# An antibody Fv against a Telmatospirillum SRPBCC family protein

An arginine on a surface loop of this target lies where the antibody's heavy and light chains meet. The target is an SRPBCC family protein from Telmatospirillum sp., possibly a single domain of it. Every structure and every effect on binding described here comes from computation, and none from experiment.

Target: MAKVLAIRGWNAILNIHERRIPASLPDAGALLETLAGPSDRLWPHERWPAMILDRGLSVGSAGGHRAIRYRLAEHVPGRRIDFTFEAMPHLRLFRGHHRFEVIEDDDAVLLRHTIDVRTSPATWIHWKIFIEAIHDALIEDAFDKAERGLGVTGRPRSRWPLRVRLLRWWRALQAKRMPGSPR

Starting Fv: VH: EVQLVESGGGLVQPGGSLRLSCAASGFTLDGYIIHWVRQAPGKGLEWVASINPSLDSTSYADSVKGRFTISADTSKNTAYLQMNSLRAEDTAVYYCAREDKMEDPDDGYYYLTVIAYWGQGTLVTVSS VL: DIQMTQSPSSLSASVGDRVTITCRASQSVAYLLAWYQQKPGKAPKLLIYSARNLASGVPSRFSGSRSGTDFTLTISSLQPEDFATYYCQQLFPLPYTFGQGTKVEIK

Predicted complex (target, then binder):
């Protein structure tokens, strides 16, 4: 029995969001450097739990948003901010990275967010049912926010699916005492 | 109606202390970032400090860091600026102002940053 | 900290003139720049937000534009009520620094 479970091993999650924005590399790079700061222009703290880091964008800075914990592993100024997920009792066996990237694309930039993790099968199912939709909505809101700070007008915002609206409502009922909970 | 009213200004000697208040009405303080901005007589505007009560986050200009403390009491809907070790160059009219996010009329998100609501100001004079 | 260099420091103009005020940021602030009008004894009044958007109730003779780190406030046809001091402010990173101001006076 135990060997059959071990044969299934770790499941992979590779979740990538990209947005091509008609903006200059210096502008997009400067926007990336505001992450988790007092005037965060990327993370959508207006509608989602804020990203809080104890030492700003220094390597080794620890924090996260709501109950999600991670530590800053690499910072290439104006290009990439990479985090390693830390152990979380509610997300057992969830190991790997997430990152924001700014990539030059001719006369525009590509904003990219990547989750690249290994999980247990149980944690993988929990991700698929409860976390992925919320994560996807949050990152698309972050890119909407970034576009507006970068001067993009007239582009429709990402719409939250019904399931995300219901999950946010449910979490609002449950998370009244937790810092940074959605409102 | 959104309103901000500063109080607590006055004459104080160098090295003294003073506490300014910014009473908010027409909105709840904990949903917004509050700024203190000062203007010395005949001079330009200078940002001094900000507080985000929902994140318990404060920031200060280098000219006041270590001497001034911004705080908020959400139960009284009031922000405060505690000014210690005052100097002659701190003489100014002190404004409090609210940072808003402009709501996108099509999708309801707050993504565009503005500071549209200002108090009337309160004068602080630091003189021997 | 981002320095905002505003010019000119003062100008004289007549009613009906086109007036241009510039503000240069020491590094990128994207489009997160505001313009304010201030009359003596009053708090600043928001004119332009996000570099080019007209604030509510502000006349259409006011406009804002950006070229890289250079920002411009334009008054297309100066009116008597427009004689005031104008400030730019970047709202990108804290500290939210202001330009030194431009006093617009009657010629």
């Amino acid at each position: 029995m135990a060997k059959v479970l071990a044969i299934r091993g770790w499941n992979a999650i590779l979740n990538i969001h990209e947005r091509r924005i008609p903006a200059s590399l210096p502008d997009a790079g400067a926007l990336l450097e505001t992450l988790a700061g007092p005037s965060d222009r990327l993370w959508p703290h207006e509608r989602w739990p804020a990203m809080i880091l104890d030492r700003g964008l220094s390597v080794g800075s620890a924090g996260g948003h709501r109950a999600i914990r991670y530590r800053l592993a690499e910072h290439v100024p104006g290009r990439r901010i990479d985090f390693t997920f830390e152990a979380m009792p509610h997300l057992r066996l969830f190991r790997g990275h997430h990152r924001f990237e700014v990539i030059e694309d001719d006369d525009a930039v590509l904003l990219r967010h990547t989750i690249d993790v290994r999980t247990s099968p149980a944690t993988w199912i929990h991700w698929k049912i409860f976390i992925e939709a919320i994560h996807d909505a949050l990152i698309e809101d972050a890119f909407d926010k970034a576009e507006r700070g970068l001067g993009v007008t007239g582009r429709p915002r990402s719409r939250w699916p019904l399931r995300v609206r219901l999950l946010r409502w449910w979490r609002a009922l449950q998370a009244k005492r937790m810092p940074g909970s959605p409102r | 109606e959104v309103q901000l009213v500063e109080s607590g200004g006055g004459l104080v000697q160098p090295g003294g202390s003073l506490r300014l208040s910014c009473a908010a009405s027409g909105f709840t303080l904990d949903g917004y970032i509050i700024h203190w901005v000062r203007q010395a007589p005949g001079k330009g505007l200078e940002w001094v400090a900000s507080i985000n009560p929902s994140l318990d986050s404060t920031s200060y200009a280098d000219s006041v860091k270590g001497r001034f403390t911004i705080s908020a009491d959400t139960s009284k809907n009031t922000a405060y600026l505690q000014m210690n070790s005052l100097r002659a160059e701190d003489t100014a009219v002190y404004y409090c102002a609210r940072e808003d996010k402009m709501e996108d009329p099509d999708d309801g998100y707050y993504y565009l940053t503005v500071i549209a609501y200002w108090g009337q100001g309160t004068l602080v004079t630091v003189s021997s | 900290d981002i320095q905002m260099t505003q010019s000119p420091s003062s100008l004289s103009a007549s009613v009906g003139d086109r007036v241009t005020i510039t503000c240069r940021a020491s590094q990128s602030v994207a489009y997160l720049l505001a313009w304010y009008q201030q009359k003596p004894g009053k708090a600043p009044k928001l004119l332009i937000y996000s570099a080019r958007n007209l604030a509510s109730g502000v006349p259409s003779r006011f406009s804002g534009s950006r070229s890289g780190t250079d920002f411009t406030l334009t008054i297309s046809s100066l009116q008597p009520e427009d004689f005031a001091t104008y400030y730019c402010q970047q709202l990108f990173p804290l500290p939210y620094t202001f330009g030194q101001g431009t006093k617009v006076e009657i010629k």

Numbering is sequential along each chain. Antibody residues are marked heavy or light, and unmarked residues belong to the target. The arginine is Arg41, which accepts close approaches from both CDR3 loops. Light CDR1 lies by Asp27, while heavy CDR3 spans a charged face that includes Glu46 and Arg148. Each variant is compared with the incumbent, the best design so far.

## Heavy CDR3 and the charged face

The first variant combines heavy Lys101Val, heavy Asp107Leu and light Ser28Arg. Heavy Lys101 forms a salt bridge with Glu46 while lying close to Arg41, heavy Asp107 pairs with Arg148, and light Ser28 hydrogen-bonds to Asp27. The variant scores far below the incumbent and has no reliable pose. Replacing both salt-bridging residues with hydrophobic ones may be costly, but the mutations cannot be judged separately.

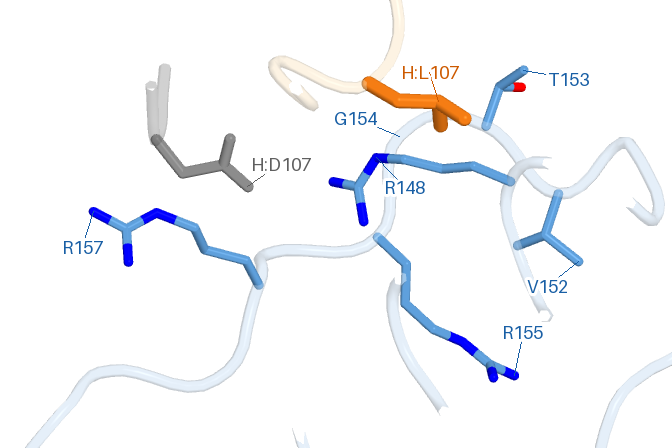
Heavy Asp107Leu laid onto the incumbent's pose near Arg148 and Arg157, with the old side chain gray, the new one orange and target residues blue. Each close-up shows one of several predicted models, with close polar atoms joined by dashes; the text counts only contacts that most of the models share.

Heavy Glu103Tyr changes a CDR3 residue that has no stable contact with the target. It is predicted to impair binding. The tyrosine finds no partner either, and light Phe92 stops packing against Arg41. Losing an acid near a basic surface could matter, though the local contacts do not explain the result.

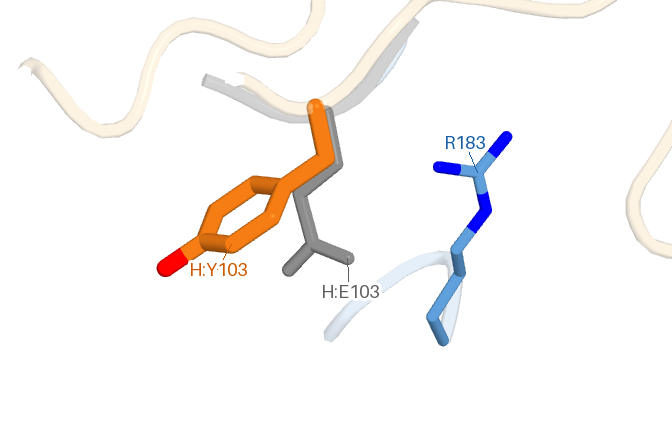
Heavy Glu103Tyr with target Arg183.

Heavy Ser59His, Lys101Glu and Asp107Gln come next. Heavy Ser59, in CDR2, only grazes Pro38, while the other two hold the salt bridges to Glu46 and Arg148. The set is predicted to be very harmful, and its binding mode is uncertain. A glutamate at heavy 101 would face the like charge of Glu46, which is one plausible cause.

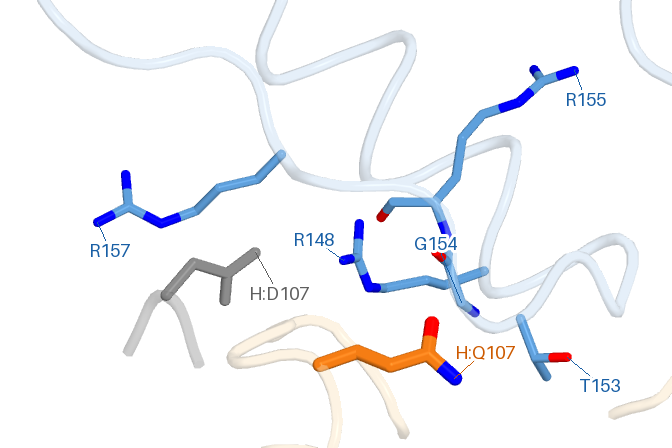
Heavy Asp107Gln laid onto the incumbent's pose beside Arg148, Arg155 and Arg157.

## The light loops at Asp27 and Arg41

Heavy Leu55Asp is joined by light Ser28Ile and light Ala30His. Heavy Leu55 rests on Ala50, and both light CDR1 residues touch Asp27, the serine through a hydrogen bond. This combination is expected to hurt badly. With no dependable pose, one can only suggest that larger side chains crowd Asp27, or that an acid suits the nonpolar Ala50 poorly.

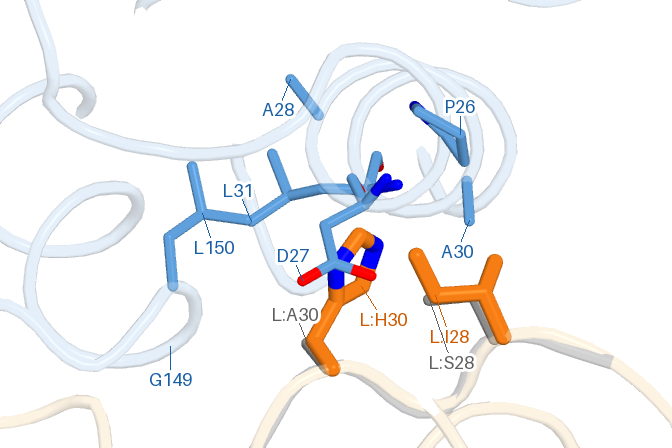
Light Ala30His and Ser28Ile laid onto the incumbent's pose near target Pro26, Asp27 and Leu31.

Light Leu91Lys alters a CDR3 residue whose backbone hydrogen-bonds to Arg41. On its own, it scores far below the incumbent. The backbone bond survives, but the lysine brings a positive charge close to Arg41, which loses its contacts with light Phe92 and its hydrogen bond to light Tyr96. Heavy Tyr111 gains packing on Asp144. Repulsion probably unsettles the cradle around the arginine.

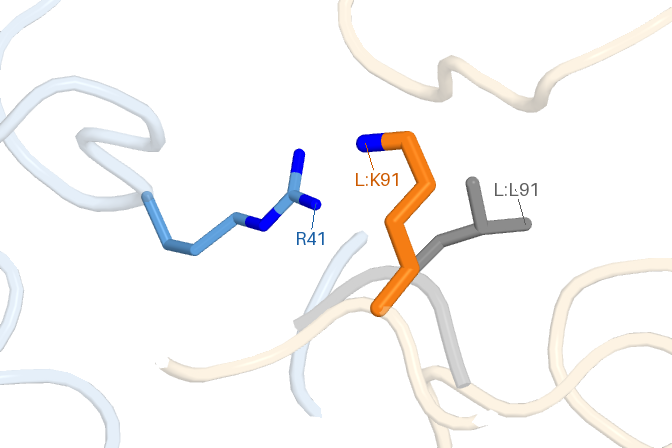
Light Leu91Lys beside Arg41.

The next variant carries heavy Ser57Gly, light Leu32Met and light Tyr96Phe. Heavy Ser57 brushes Pro38, light Leu32 packs against Arg41, and light Tyr96 rests on Ser39 and hydrogen-bonds to both Ser39 and Arg41. Together the mutations are predicted to be harmless, with no gain, so the incumbent stays. The glycine makes no lasting contact, the methionine reaches Gly149 as well as Arg41, and light Arg52 now packs on Gly151. The phenylalanine only skims the old partners, and light Phe92 loses its backbone bond to Arg41. The tyrosine hydroxyl appears dispensable, unless the new packing masks its loss.

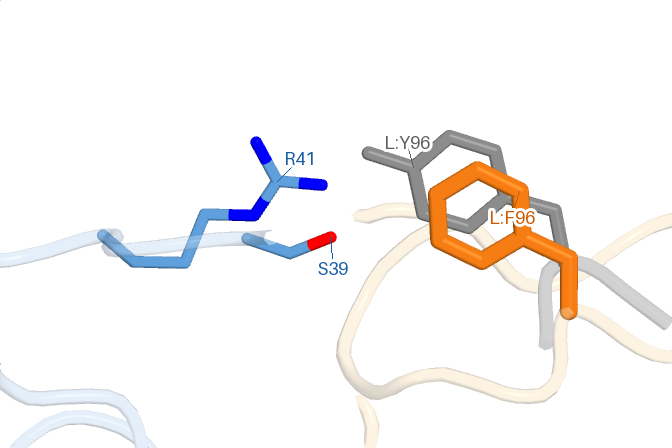
Light Tyr96Phe with Ser39 and Arg41.

Heavy Ser59Lys, heavy Leu112Met and light Ala30Arg replace residues that respectively graze Pro38, pack on Arg148 and pack on Asp27. The variant is predicted to impair binding severely and yields no trustworthy pose. Arginine might seem a natural partner for Asp27, but like histidine it may be too large for an alanine's place. Neither replacement is tested alone.

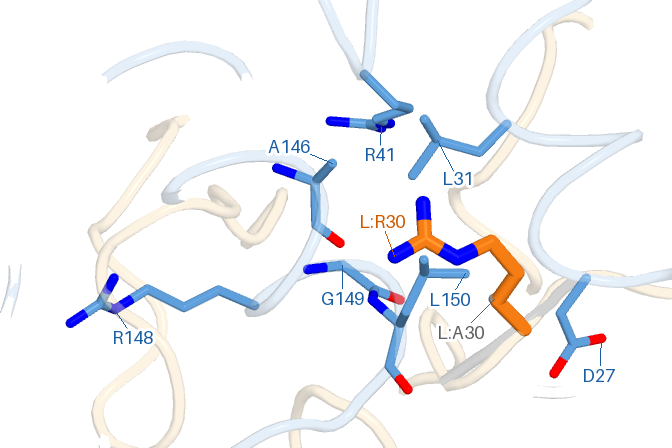
Light Ala30Arg laid onto the incumbent's pose near Asp27, Arg41 and Leu150.

## Heavy CDR3 around Arg47, Arg148 and Arg157

Heavy Tyr109Asp and Thr113Asp are combined with light Ser28Ile. Heavy Tyr109 lies against Arg47 and Arg157, heavy Thr113 hydrogen-bonds to Arg41, and light Ser28 bonds to Asp27. The result scores far below the incumbent, and the pose moves. Heavy Asp113 and Glu99 both form salt bridges with Arg41, and light Ile28 packs on target Pro26, Asp27 and Ala30. However, heavy Asp113 also sits near Glu46, heavy Asp109 hardly reaches its arginines, and heavy Asp107 loses its bridge to Arg148. On this mixed surface, an added acid can apparently meet repulsion as readily as a partner.

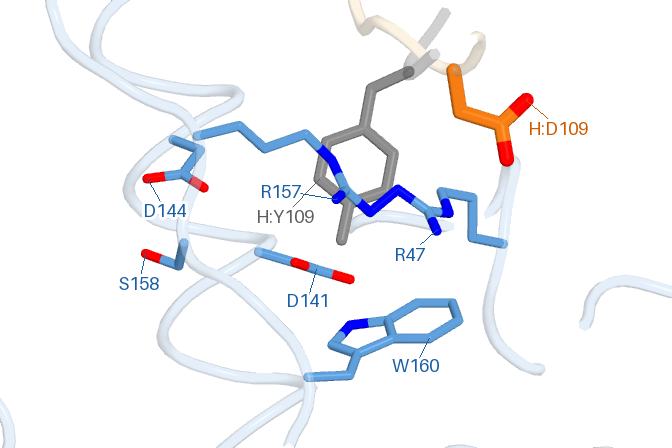
Heavy Tyr109Asp among Arg47, Asp141, Asp144 and Arg157.

Heavy Tyr110Asp replaces a ring that only brushes Arg47. It scores level with the incumbent and is not kept. The aspartate has no steady partner, while heavy Thr113 adds packing on Arg41. This position seems to contribute little in this pose.

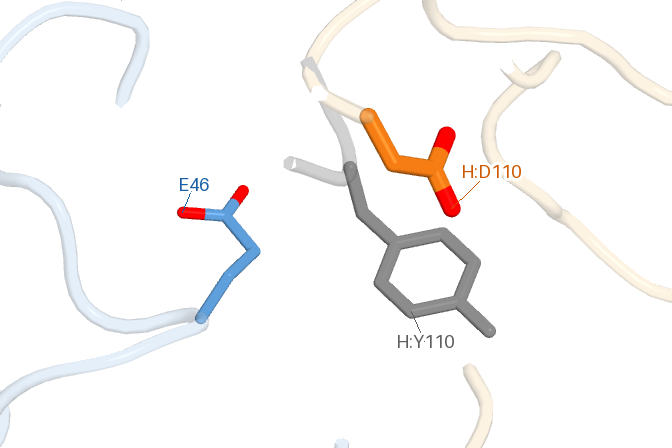
Heavy Tyr110Asp with Glu46.

Heavy Asp107Phe, heavy Tyr111Arg and light Tyr96Gly remove the side chains that pair with Arg148, pack on Lys145 and bond to Ser39 and Arg41, respectively. They are expected to hurt greatly, and no pose is well defined. Both chains lose contacting side chains at once, so the cause remains open.

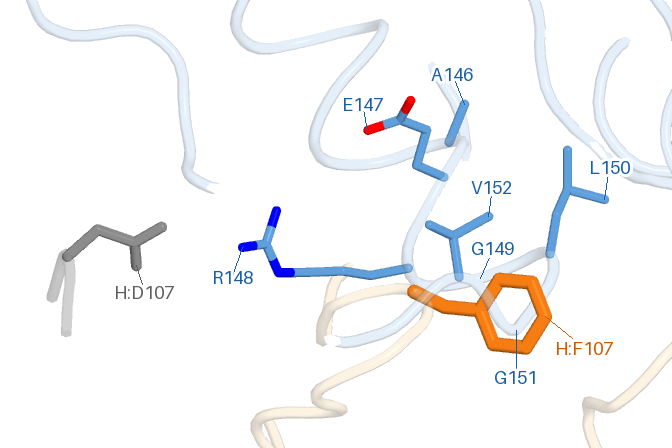
Heavy Asp107Phe laid onto the incumbent's pose near Glu147, Arg148 and Val152.

Heavy Asp107Ser and Tyr109Pro come with light Leu32Phe. The old residues supply a salt bridge to Arg148, packing on Arg47 and Arg157, and packing on Arg41. This variant is predicted to improve binding by a wide margin, and it becomes the incumbent with all three mutations. The serine has no steady contact here, the proline keeps both arginine contacts, and the phenylalanine covers Arg41 and Gly149. Heavy Leu55 leaves Ala50.

Proline may stiffen the loop, and an aromatic ring suits an arginine's flat guanidinium group, but no mutation can be credited alone. Reaching Gly149 is unlikely to be the whole reason, since methionine does that too. The salt bridge from heavy 107 is evidently not required in this combination.

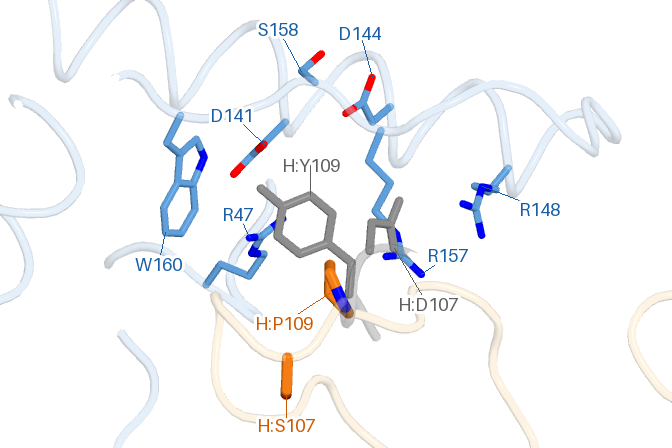
Heavy Tyr109Pro and Asp107Ser near Arg47, Arg148 and Arg157.

## The stretch from Thr34 to Glu46

Light Tyr96Gly, now alone, removes the side chain that rests on Ser39 and bonds to Ser39 and Arg41. The mutation is predicted to be very harmful. Glycine makes no stable contact and the pose shifts. Light Phe92 loses its backbone bond to Arg41 and heavy Tyr111 leaves Glu46, despite added packing at Pro26, Asp27 and Ala50. Since phenylalanine is tolerated in an earlier combination, the ring's bulk probably matters more than the hydroxyl, perhaps by supporting the loops around Arg41.

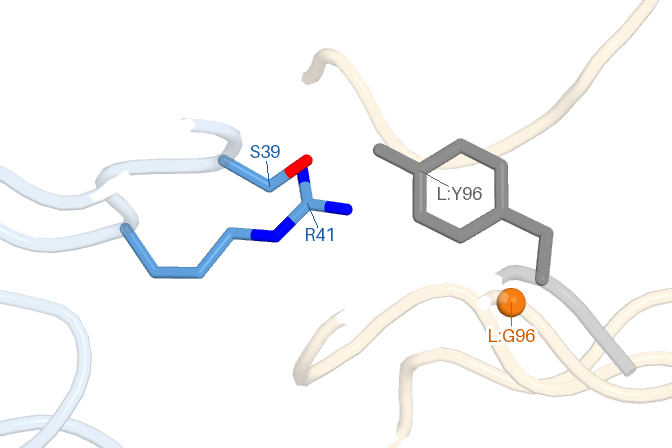
Light Tyr96Gly beside Ser39 and Arg41.

Heavy Met102Tyr changes a CDR3 residue with no lasting target contact. It is expected neither to help nor to hurt, and the methionine stays. The tyrosine packs against Glu46, but covering a charged side chain may offer little net gain.

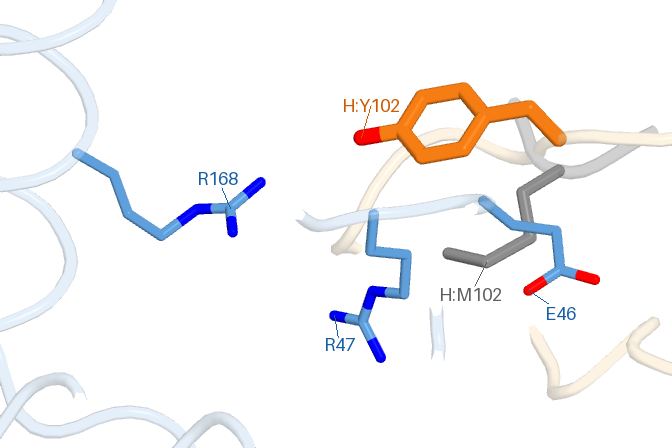
Heavy Met102Tyr near Glu46, Arg47 and Arg168.

Heavy Ser59Met lengthens the residue that grazes Pro38. The variant scores about the same as the incumbent, which is retained. Methionine does pack on the proline, a reasonable nonpolar match, yet the contact seems too peripheral to count.

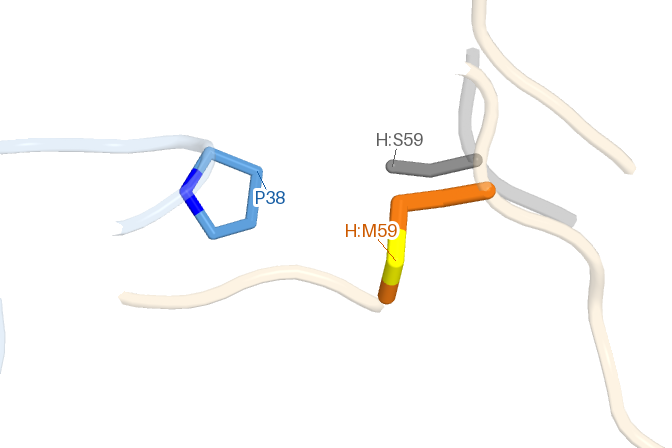
Heavy Ser59Met beside Pro38.

Light Phe92Leu changes a residue that packs on target Ala30, Leu31, Thr34 and Arg41, and whose backbone bonds to Arg41. It is predicted to be helpful and is carried forward as the new incumbent. Leucine gives up Leu31 but keeps the rest. Elsewhere, packing appears between heavy Leu55 and Ala50, heavy Thr113 and Arg41, and light Ser28 and Pro26. The smaller hydrophobic side chain may let both chains settle closer to the target.

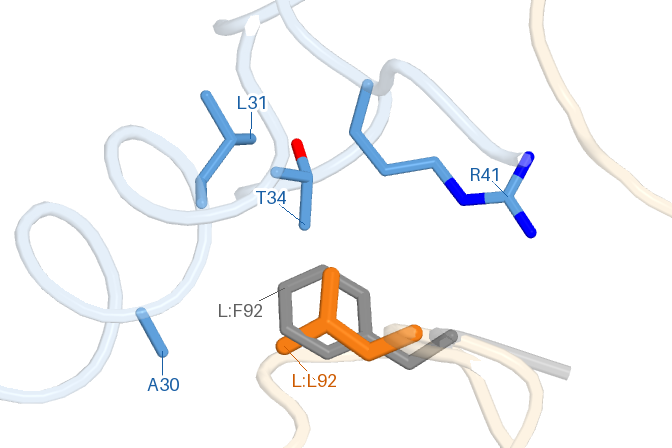
Light Phe92Leu against target Ala30, Leu31, Thr34 and Arg41.

## Heavy CDR3 along the Arg148 helix

Heavy Pro109Arg and Tyr111Arg are combined with light Leu91Ile. In the incumbent, heavy Pro109 packs on Arg157, heavy Tyr111 touches Glu46, Asp144, Lys145 and Arg148, and light Leu91 makes its backbone bond to Arg41. Predicted binding is essentially unchanged, so the set is not adopted.

The pose shifts. Heavy Arg109 still packs on Arg157, heavy Arg111 only skims Arg148, and the salt bridges from heavy Lys101 to Glu46 and heavy Asp104 to Arg148 disappear. New packing by heavy Met102 on Lys145 and heavy Glu103 on Glu46 and Arg47 may compensate, as may the end of the repulsion between heavy Lys101 and Arg41. Light Ile91 keeps the backbone bond and, unlike lysine, brings no charge.

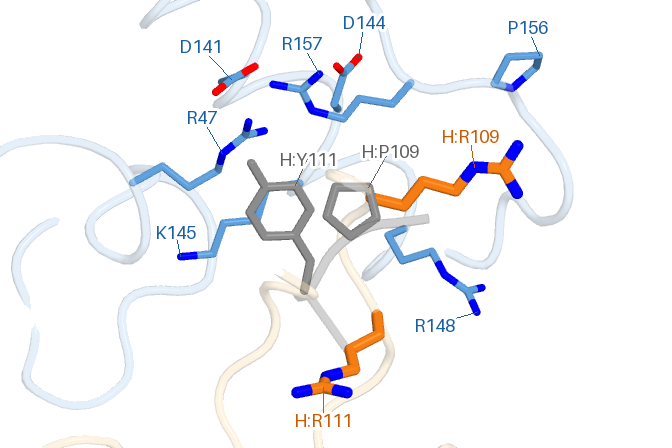
Heavy Tyr111Arg and Pro109Arg near Asp144, Lys145, Arg148 and Arg157.

Heavy Leu112Met, by itself, replaces a residue that packs on Arg148. It is predicted to be harmless but no improvement, and the leucine stays. Methionine holds no steady contact, and some packing on Ala50, Asp144 and Arg41 is lost elsewhere. Heavy Tyr110 now rests on Pro44 and hydrogen-bonds to Asp141, which suggests that the loop can trade one set of contacts for another.

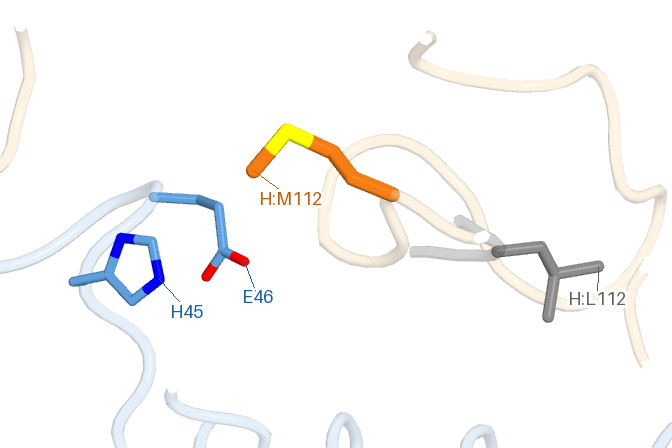
Heavy Leu112Met near His45 and Glu46, with the previous binder laid onto the new pose.

## What the target wants

The best design carries heavy Asp107Ser, heavy Tyr109Pro, light Leu32Phe and light Phe92Leu. It scores far above the start, and its modelled interface is confident. In this final model, heavy Ser107 also hydrogen-bonds to Arg148.

Final Fv: VH: EVQLVESGGGLVQPGGSLRLSCAASGFTLDGYIIHWVRQAPGKGLEWVASINPSLDSTSYADSVKGRFTISADTSKNTAYLQMNSLRAEDTAVYYCAREDKMEDPDSGPYYLTVIAYWGQGTLVTVSS VL: DIQMTQSPSSLSASVGDRVTITCRASQSVAYFLAWYQQKPGKAPKLLIYSARNLASGVPSRFSGSRSGTDFTLTISSLQPEDFATYYCQQLLPLPYTFGQGTKVEIK

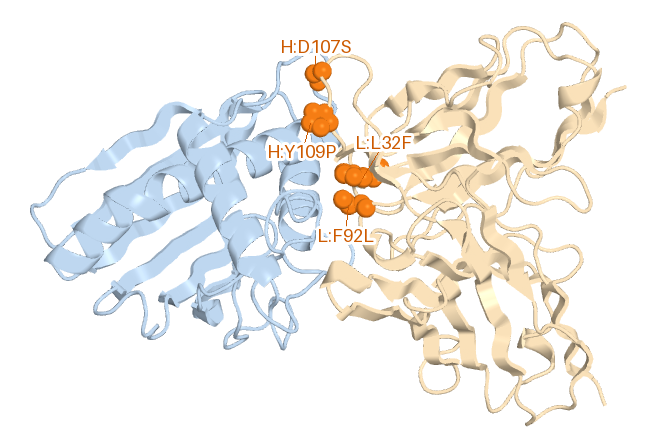
The final complex, with the target pale blue, the Fv pale orange and side chains that differ from the start as orange spheres.

The predictions favor a largely uncharged cradle around Arg41. The backbones of light 91 and 92 hydrogen-bond to it, light Phe32 packs against it, heavy Thr113 adds a hydrogen bond, and heavy Glu99 supplies a countercharge. The preferred side chains are a branched hydrophobe at light 91, leucine over phenylalanine at light 92, and an aromatic ring at light 96. Lysine at light 91 and glycine at light 96 are the clearest things to avoid.

Around Asp27, the best model keeps the small light Ser28 and Ala30, with a salt bridge from framework light Arg66. Every variant that enlarges either small residue scores far lower, although always alongside other mutations.

On the charged face, heavy Lys101 pairs with Glu46 and heavy Asp104 with Arg148, though a rearranged loop scores as well without those bridges. Heavy Ser107 and Pro109 are favored as a set with light Phe32, whereas larger uncharged residues at heavy 107 appear only in poorly scoring combinations. Heavy Glu103 is worth keeping despite its lack of direct contact. Heavy 59, 102, 110 and 112 tolerate the single mutations tested, but the contacts these add bring no predicted gain.